# Fitting a minibinder to a retroviral-like aspartic protease

The surface this binder covers, on a retroviral-like aspartic protease family protein from a Verrucomicrobiota bacterium, combines glutamate-rich strands, nonpolar side chains, a loop and part of a helix. All structures and outcomes here are computed, and none comes from an assay.

Target: MGTFNVGCLIKNAVDREKAVRIPKLMVDTGSEATWIPKRMLVQAAIKPEKRQAYQMANGQWLYRDVGYAVIRVGDLETIEEVVFAEPGDYSLLGAHTLEGLNLVVDSRSKRLIPGPVRQAQIAPRRMGDPGFVMPAREVQGKPGPAPVVAFPRRRKATKRNGNGSRH

Starting binder: QAMSEEILRLVLKRARRVAEYSSDSSRKQRTFEFLEYIIERNPDMSEELRNEFISLIEYYKKNQ

In silico complex, binder last:
Amino acid sequence: MGTFNVGCLIKNAVDREKAVRIPKLMVDTGSEATWIPKRMLVQAAIKPEKRQAYQMANGQWLYRDVGYAVIRVGDLETIEEVVFAEPGDYSLLGAHTLEGLNLVVDSRSKRLIPGPVRQAQIAPRRMGDPGFVMPAREVQGKPGPAPVVAFPRRRKATKRNGNGSRH
Amino acid sequence: QAMSEEILRLVLKRARRVAEYSSDSSRKQRTFEFLEYIIERNPDMSEELRNEFISLIEYYKKNQ
């Protein structure tokens, strides 16, 4: 199974007019976090809010800044933590952002397709929302480069927030 | 700089989706921390939105 890319729009969460388009972002469900080139996050005036540790496949630790951004894929938007990728890091659309967009990977067709309606998702009723039925929606993707060995993974958090005693 | 109501509702939508979809305790903890971060930095949000954030934060506290 190969990888594929999708295009997305990264928007500043405070000032929606500040945005950057990323035409090819590799979809990688092996990464929890979404990794965006630092220069693009800076272009959208997205600020780092904390640092996180990530472990590479070779066991080496990486430390990167993390901020928050609105991510749009097709007609869907979510707000998500984004990692400020350094030069040499891959740019990745990670599993947590796919969950936020309610998208799953269809690896046969190399596409993103709508998720929870067909998976008997837990309804959001306990927050006062009515039940809902969502139509299926496919998000177009393009084949990406071959995967490389070193896909960063976020280190599991303890009960404390990174960078201090905030919790 | 305060987030618009539109963006605050995206935060709520994200947090509800994690509550419905994810079984990952790390994901839930980070979502809880995110909700606390956002409510703290947006004191001027409407009473309706603030109540929705508080309710969801309480949900995450009980269901971690």

The 64-residue binder presents its first two helices to the target. Each step changes the incumbent, the best design so far, and is compared with it. Changes always name binder residues.

## R17N

Binder R17, in the first helix, rests against target N102. With R17N, should we expect to gain, lose or keep binding?

A gain is predicted, and R17N is carried forward. The binder repositions, with N17 only grazing target R118. The contacts offer no clear explanation.

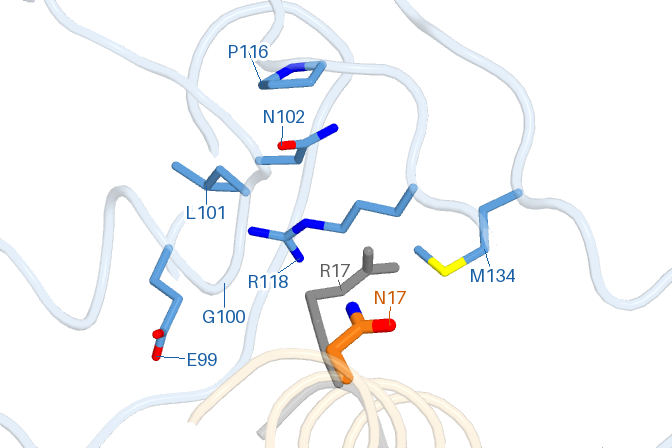
R17N near target N102 and R118, with the old side chain gray, the new one orange and target residues blue. Each close-up shows one of several predicted models, with close polar atoms joined by dashes; the text follows the consensus of the predictions, so the two can differ.

## M3F and R30V

Binder M3, in the opening loop, touches target A13 and V14, while second-helix R30 forms a salt bridge with target E81. Are M3F and R30V likely to harm binding?

Yes, and the incumbent stays. F3 adds target I79 and V30 meets target H96, but the E81 bridge goes, as does binder R27's bridge to target E80. Lost charge pairing may outweigh the added packing.

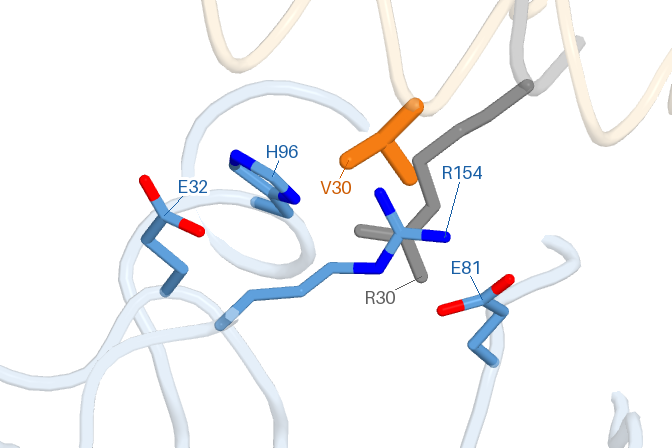
R30V with target E32, E81 and H96.

## E6D, V11M and D24Y

In the binder's first helix, E6 pairs with target R16 near the like-charged E77, and V11 touches target I79. Binder loop residue D24 sits near target E32. Where do E6D, V11M and D24Y belong: stronger, weaker or unchanged?

Predicted binding is essentially unchanged, so none is kept. D6 meets target V14, M11 meets Y68, and Y24 lies against A95, H96 and E99. New packing and reduced repulsion may offset the lost R16 bridge.

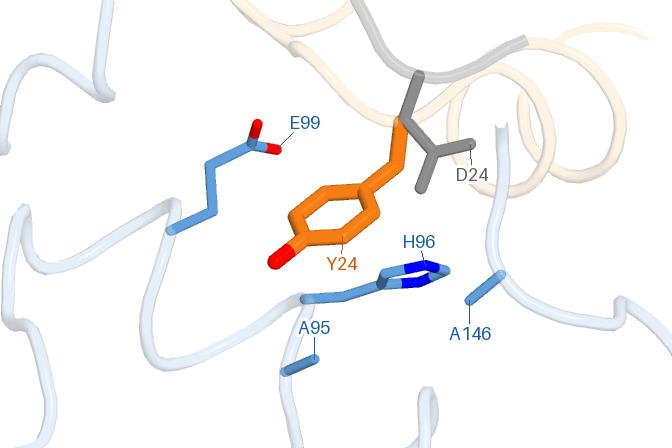
D24Y with target A95, H96 and E99, the old binder laid onto the new pose.

## E6Y, V18K and R30F

Binder E6 and R30 bridge to target R16 and E81, while first-helix V18 has no lasting partner. Do E6Y, V18K and R30F make a stronger or weaker binder?

A weaker one is predicted, and the incumbent stays. Y6 touches target R16 and hydrogen-bonds to E77, K18 brushes E80, and F30 lies against Y68 and E81. These apparently cannot replace both bridges, along with the lost link from binder R27 to target E80.

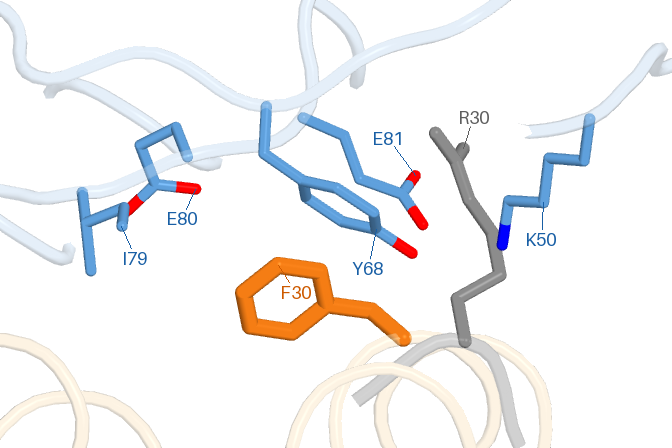
R30F with target Y68, I79 and E81, the old binder laid onto the new pose.

## I7S and R14N

In the binder's first helix, I7 touches target A13 and R16. Binder R14 bridges to target E80 and E99, touches G100 and hydrogen-bonds to H96's backbone. Is binding predicted to be better with I7S and R14N?

Yes, and both join the incumbent. S7 hydrogen-bonds to target R16 and A13's backbone, N14 bonds to T78 and E80, and binder S4 gains bonds to A13's backbone. A small polar side chain may let the helix nestle against the target loop, though neither change is tested alone.

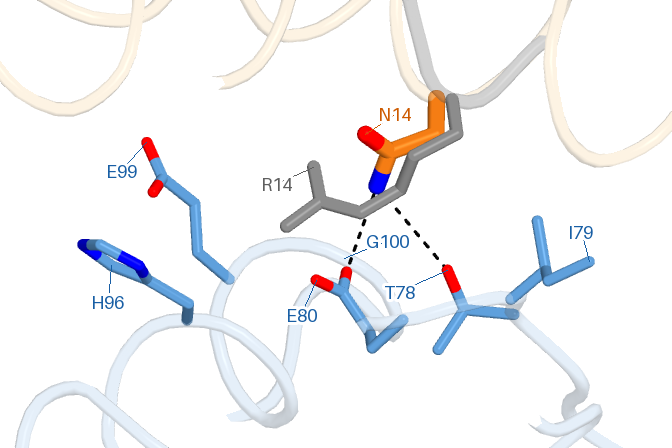
R14N with target T78, E80, H96 and E99.

## S7N and F34W

Binder S7 bonds to target A13 and R16, and second-helix F34 rests on target Y68 and I79. Should S7N and F34W gain, lose or keep binding?

A loss is predicted, and both are dropped. The larger residues keep the same partners, but binder S4 loses its bonds to target A13. Extra bulk at either position may unseat the binder's N-terminal end.

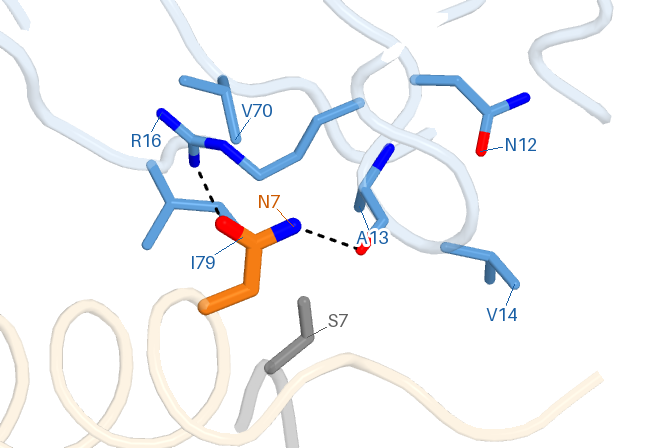
S7N with target A13, V14 and R16.

## S22A and R27V

Binder loop residue S22 grazes target E99. Second-helix R27 bridges to target E80 and E99, lies against H96 and bonds to its backbone. Are S22A and R27V likely to be harmful?

Yes, predicted binding falls sharply, so the incumbent stays. A22 still grazes E99, but V27 keeps only the packing against H96. Removing a long, positive side chain from between the glutamates is the likeliest cause.

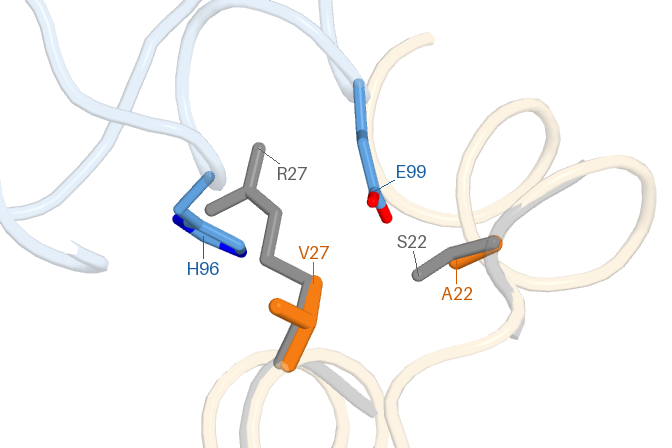
R27V and S22A with target H96 and E99, the old binder laid onto the new pose.

## E20A and E52Q

Neither binder E20, in the first helix, nor E52, in the third, holds a target contact. Would you sort E20A with E52Q as stronger, weaker or unchanged?

The prediction is about the same, and neither is kept. The replacements also find no partner, which probably explains why removing these charges matters little.

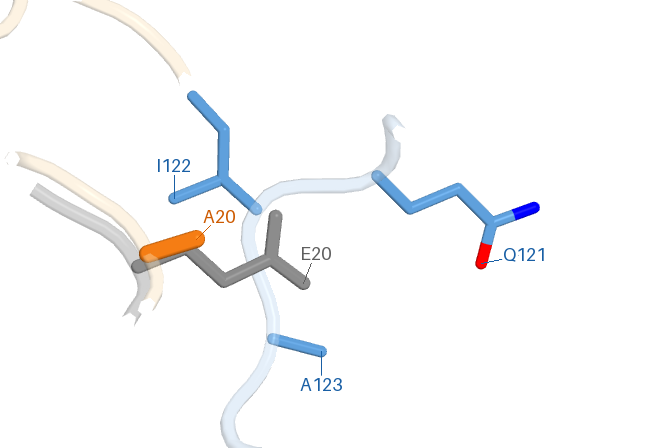
E20A with target Q121, I122 and A123.

## S4P, E20A and Y59W

Binder S4, in the opening loop, hydrogen-bonds to target A13's backbone. Binder E20 and third-helix Y59 have no regular partners. Do S4P, E20A and Y59W give a stronger or weaker binder?

A stronger one is predicted, and all three are carried forward. P4 trades the hydrogen bonds for packing against target V14 and R16, while A20 and W59 remain unengaged. Proline's rigid ring may steady the helix's start, but its contribution is not isolated.

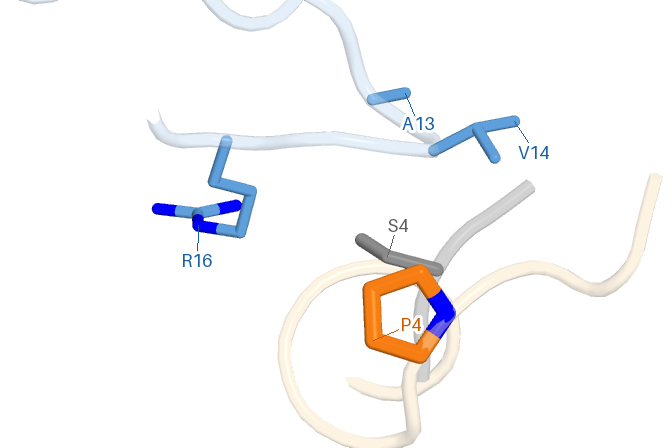
S4P with target A13, V14 and R16.

## A2K, K13Q and Q64L

Binder A2, in the opening loop, brushes target V14, and first-helix K13 brushes target E77. The binder's terminal Q64 is free. Does modelled binding improve with A2K, K13Q and Q64L?

No, it worsens, and the incumbent stays. Q13 bonds to E77's backbone, K2 still brushes V14, and L64 remains free. These contacts do not account for the decline.

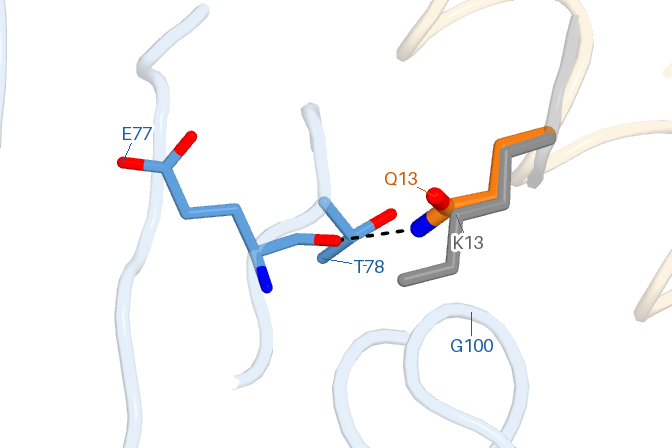
K13Q with target E77 and T78, the old binder laid onto the new pose.

## L10K, R16N and Y37K

Binder L10, in the first helix, nestles among target V70, E77, T78 and I79, while the binder's own R16 is unengaged. Second-helix Y37 touches target Y68 and E49, hydrogen-bonding to the latter. Should L10K, R16N and Y37K gain, lose or keep binding?

A large loss is predicted, and all are discarded. K10 bridges to target E77 and K37 to E49, while N16 touches V133. Placing a charge against nonpolar V70 and I79, and giving up the ring against Y68, probably costs more than the bridges return.

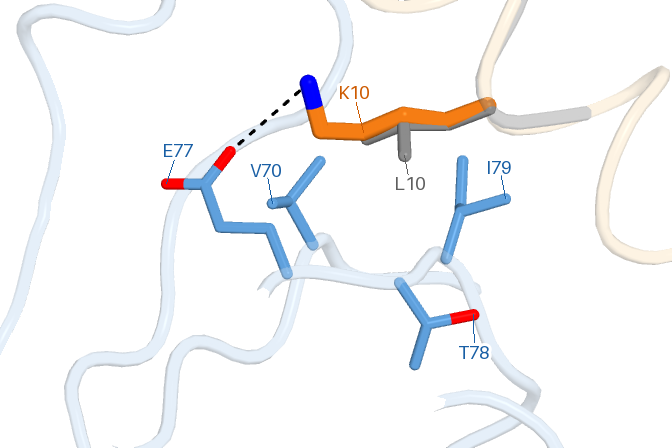
L10K with target V70, E77, T78 and I79, the old binder laid onto the new pose.

## K13Q and Y21N

Binder K13 skims target E77, and Y21, at the end of the first helix, leans on target R118. Are K13Q and Y21N likely to hurt binding?

No, they look neutral, and the incumbent stays. Q13 bonds to target E77's backbone, and N21 to N102 and E99's backbone. These bonds may just compensate for the lost aromatic packing.

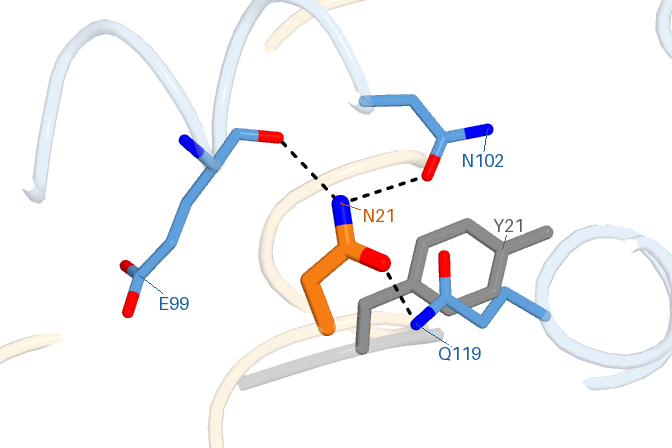
Y21N with target E99, N102 and Q119, the old binder laid onto the new pose.

## L10F, A19S and R27W

Binder L10 sits against target V70 and E77 through I79, first-helix A19 has no partner, and R27 engages target E80, H96 and E99. Where would you place L10F, A19S and R27W: stronger, weaker or unchanged?

Predicted binding is far weaker, and none is kept. The complex has no reliable modelled arrangement, so new contacts cannot be read. Phenylalanine may crowd the leucine's site, and tryptophan cannot form arginine's salt bridges.

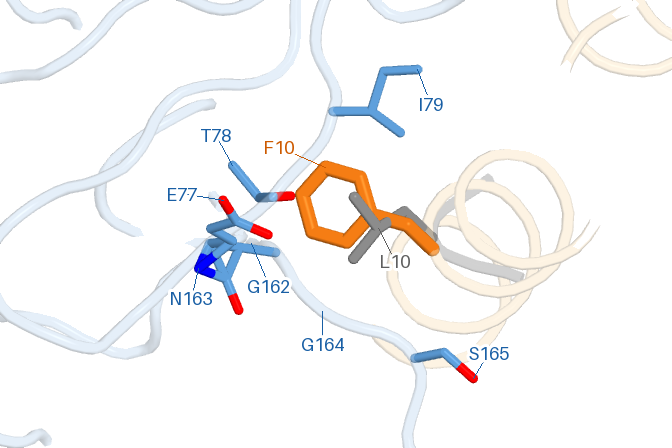
L10F with target E77, T78 and I79, the variant laid onto the earlier design's pose.

## S7T and Y21N

Binder S7 bonds to target A13 and R16, and Y21 lies against target R118. Do S7T and Y21N make the binder stronger or weaker?

Weaker, by prediction, so the incumbent stays. T7 keeps serine's contacts, while N21 only skims target E99, N102, R118 and Q119. Y21N was tolerated alongside K13Q, so threonine's extra methyl is a suspect, but N21's missing hydrogen bonds could also matter.

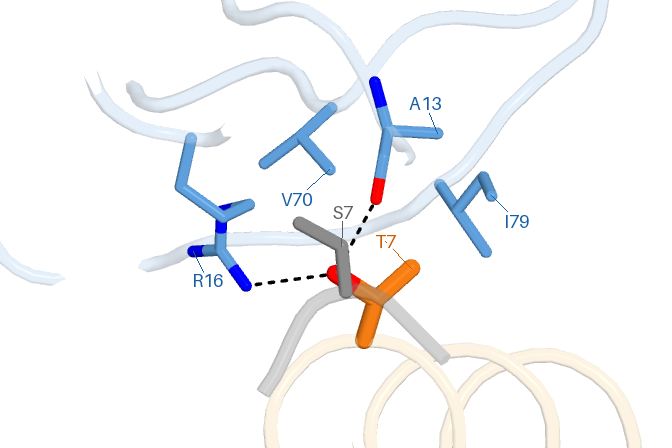
S7T with target A13 and R16.

## E6S and N14R

Binder E6 bridges to target R16 near E77, and N14 hydrogen-bonds to target E80. Is binding expected to be better with E6S and N14R?

No, about the same, and neither is kept. S6 hydrogen-bonds to target R16, while R14 bridges to E80 and touches I79. Both partners stay engaged, which may explain the tie. It also hints that the earlier gain owed more to I7S than to R14N.

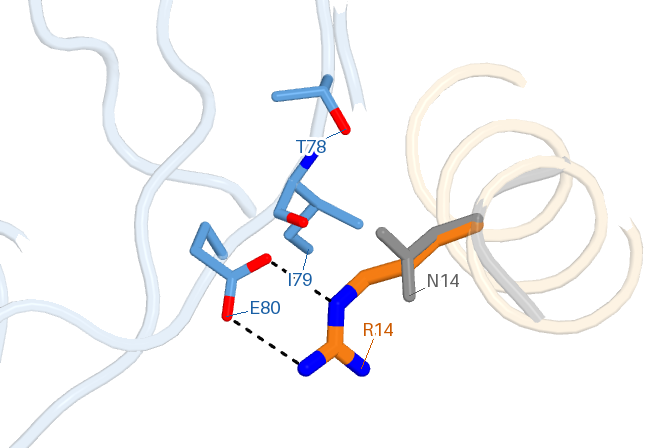
N14R with target T78, I79 and E80, the old binder laid onto the new pose.

## E52Q

Binder E52, in the third helix, has no persistent target contact. Should E52Q alone gain, lose or keep binding?

Binding is predicted to hold level, and the incumbent stays. Q52 is equally unengaged, so this charge appears unimportant to the interface.

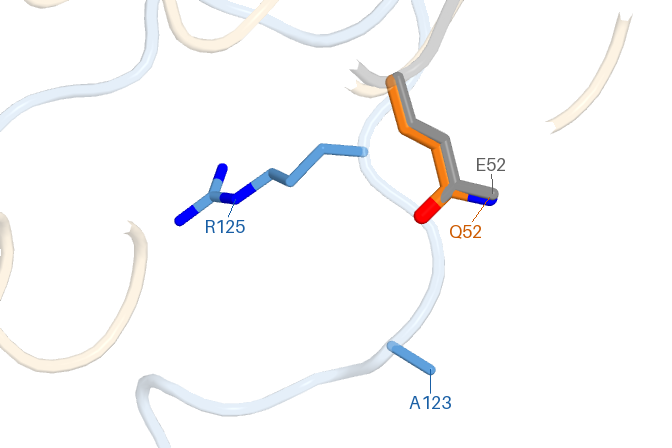
E52Q with target A123 and R125, the old binder laid onto the new pose.

## S7G and R9E

Binder S7 bonds to target A13 and R16, while nearby binder R9 has no partner. Are S7G and R9E likely to damage binding?

Yes, severely in the prediction, and both are dropped. G7 merely brushes target R16, and E9 finds no partner. Glycine removes the hydroxyl and may loosen the helix, while the charge reversal may be unwelcome near an acidic surface.

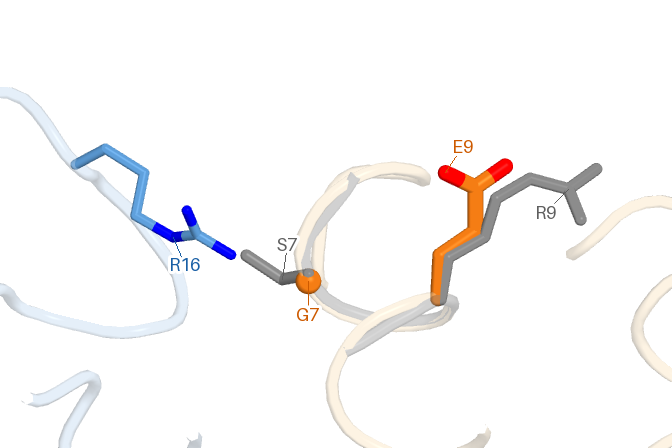
S7G and R9E with target R16.

## What this target wants

The best design carries S4P, I7S, R14N, R17N, E20A and Y59W. It is predicted to bind far better than the start, with a confidently modelled interface.

Final binder: QAMPEESLRLVLKNARNVAAYSSDSSRKQRTFEFLEYIIERNPDMSEELRNEFISLIEWYKKNQ

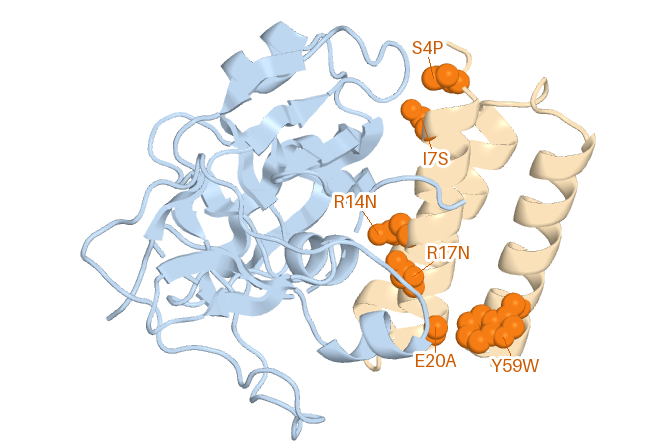
The whole final complex, with the target pale blue, the binder pale orange and side chains that differ from the start as orange spheres.

At the target loop, the predictions favor serine at binder position 7, small and able to bond to A13 and R16, with proline at 4 against V14 and R16. Along the strands, they favor nonpolar and aromatic residues: binder L10 and V11 around target V70 and I79, F34 against Y68 and I79, and Y37 against Y68 and E49.

For the acidic patch, they favor arginine at binder position 27, between target E80 and E99, and at 30, beside E32 and E81. Position 14 appears to accept asparagine or arginine as a partner for target E80, and position 52 tolerates losing its charge.

The predictions argue against nonpolar replacements at 27 and 30, charge or extra bulk at 10, and glycine or larger residues at 7. Each was tried alongside other changes, so these warnings remain inferences.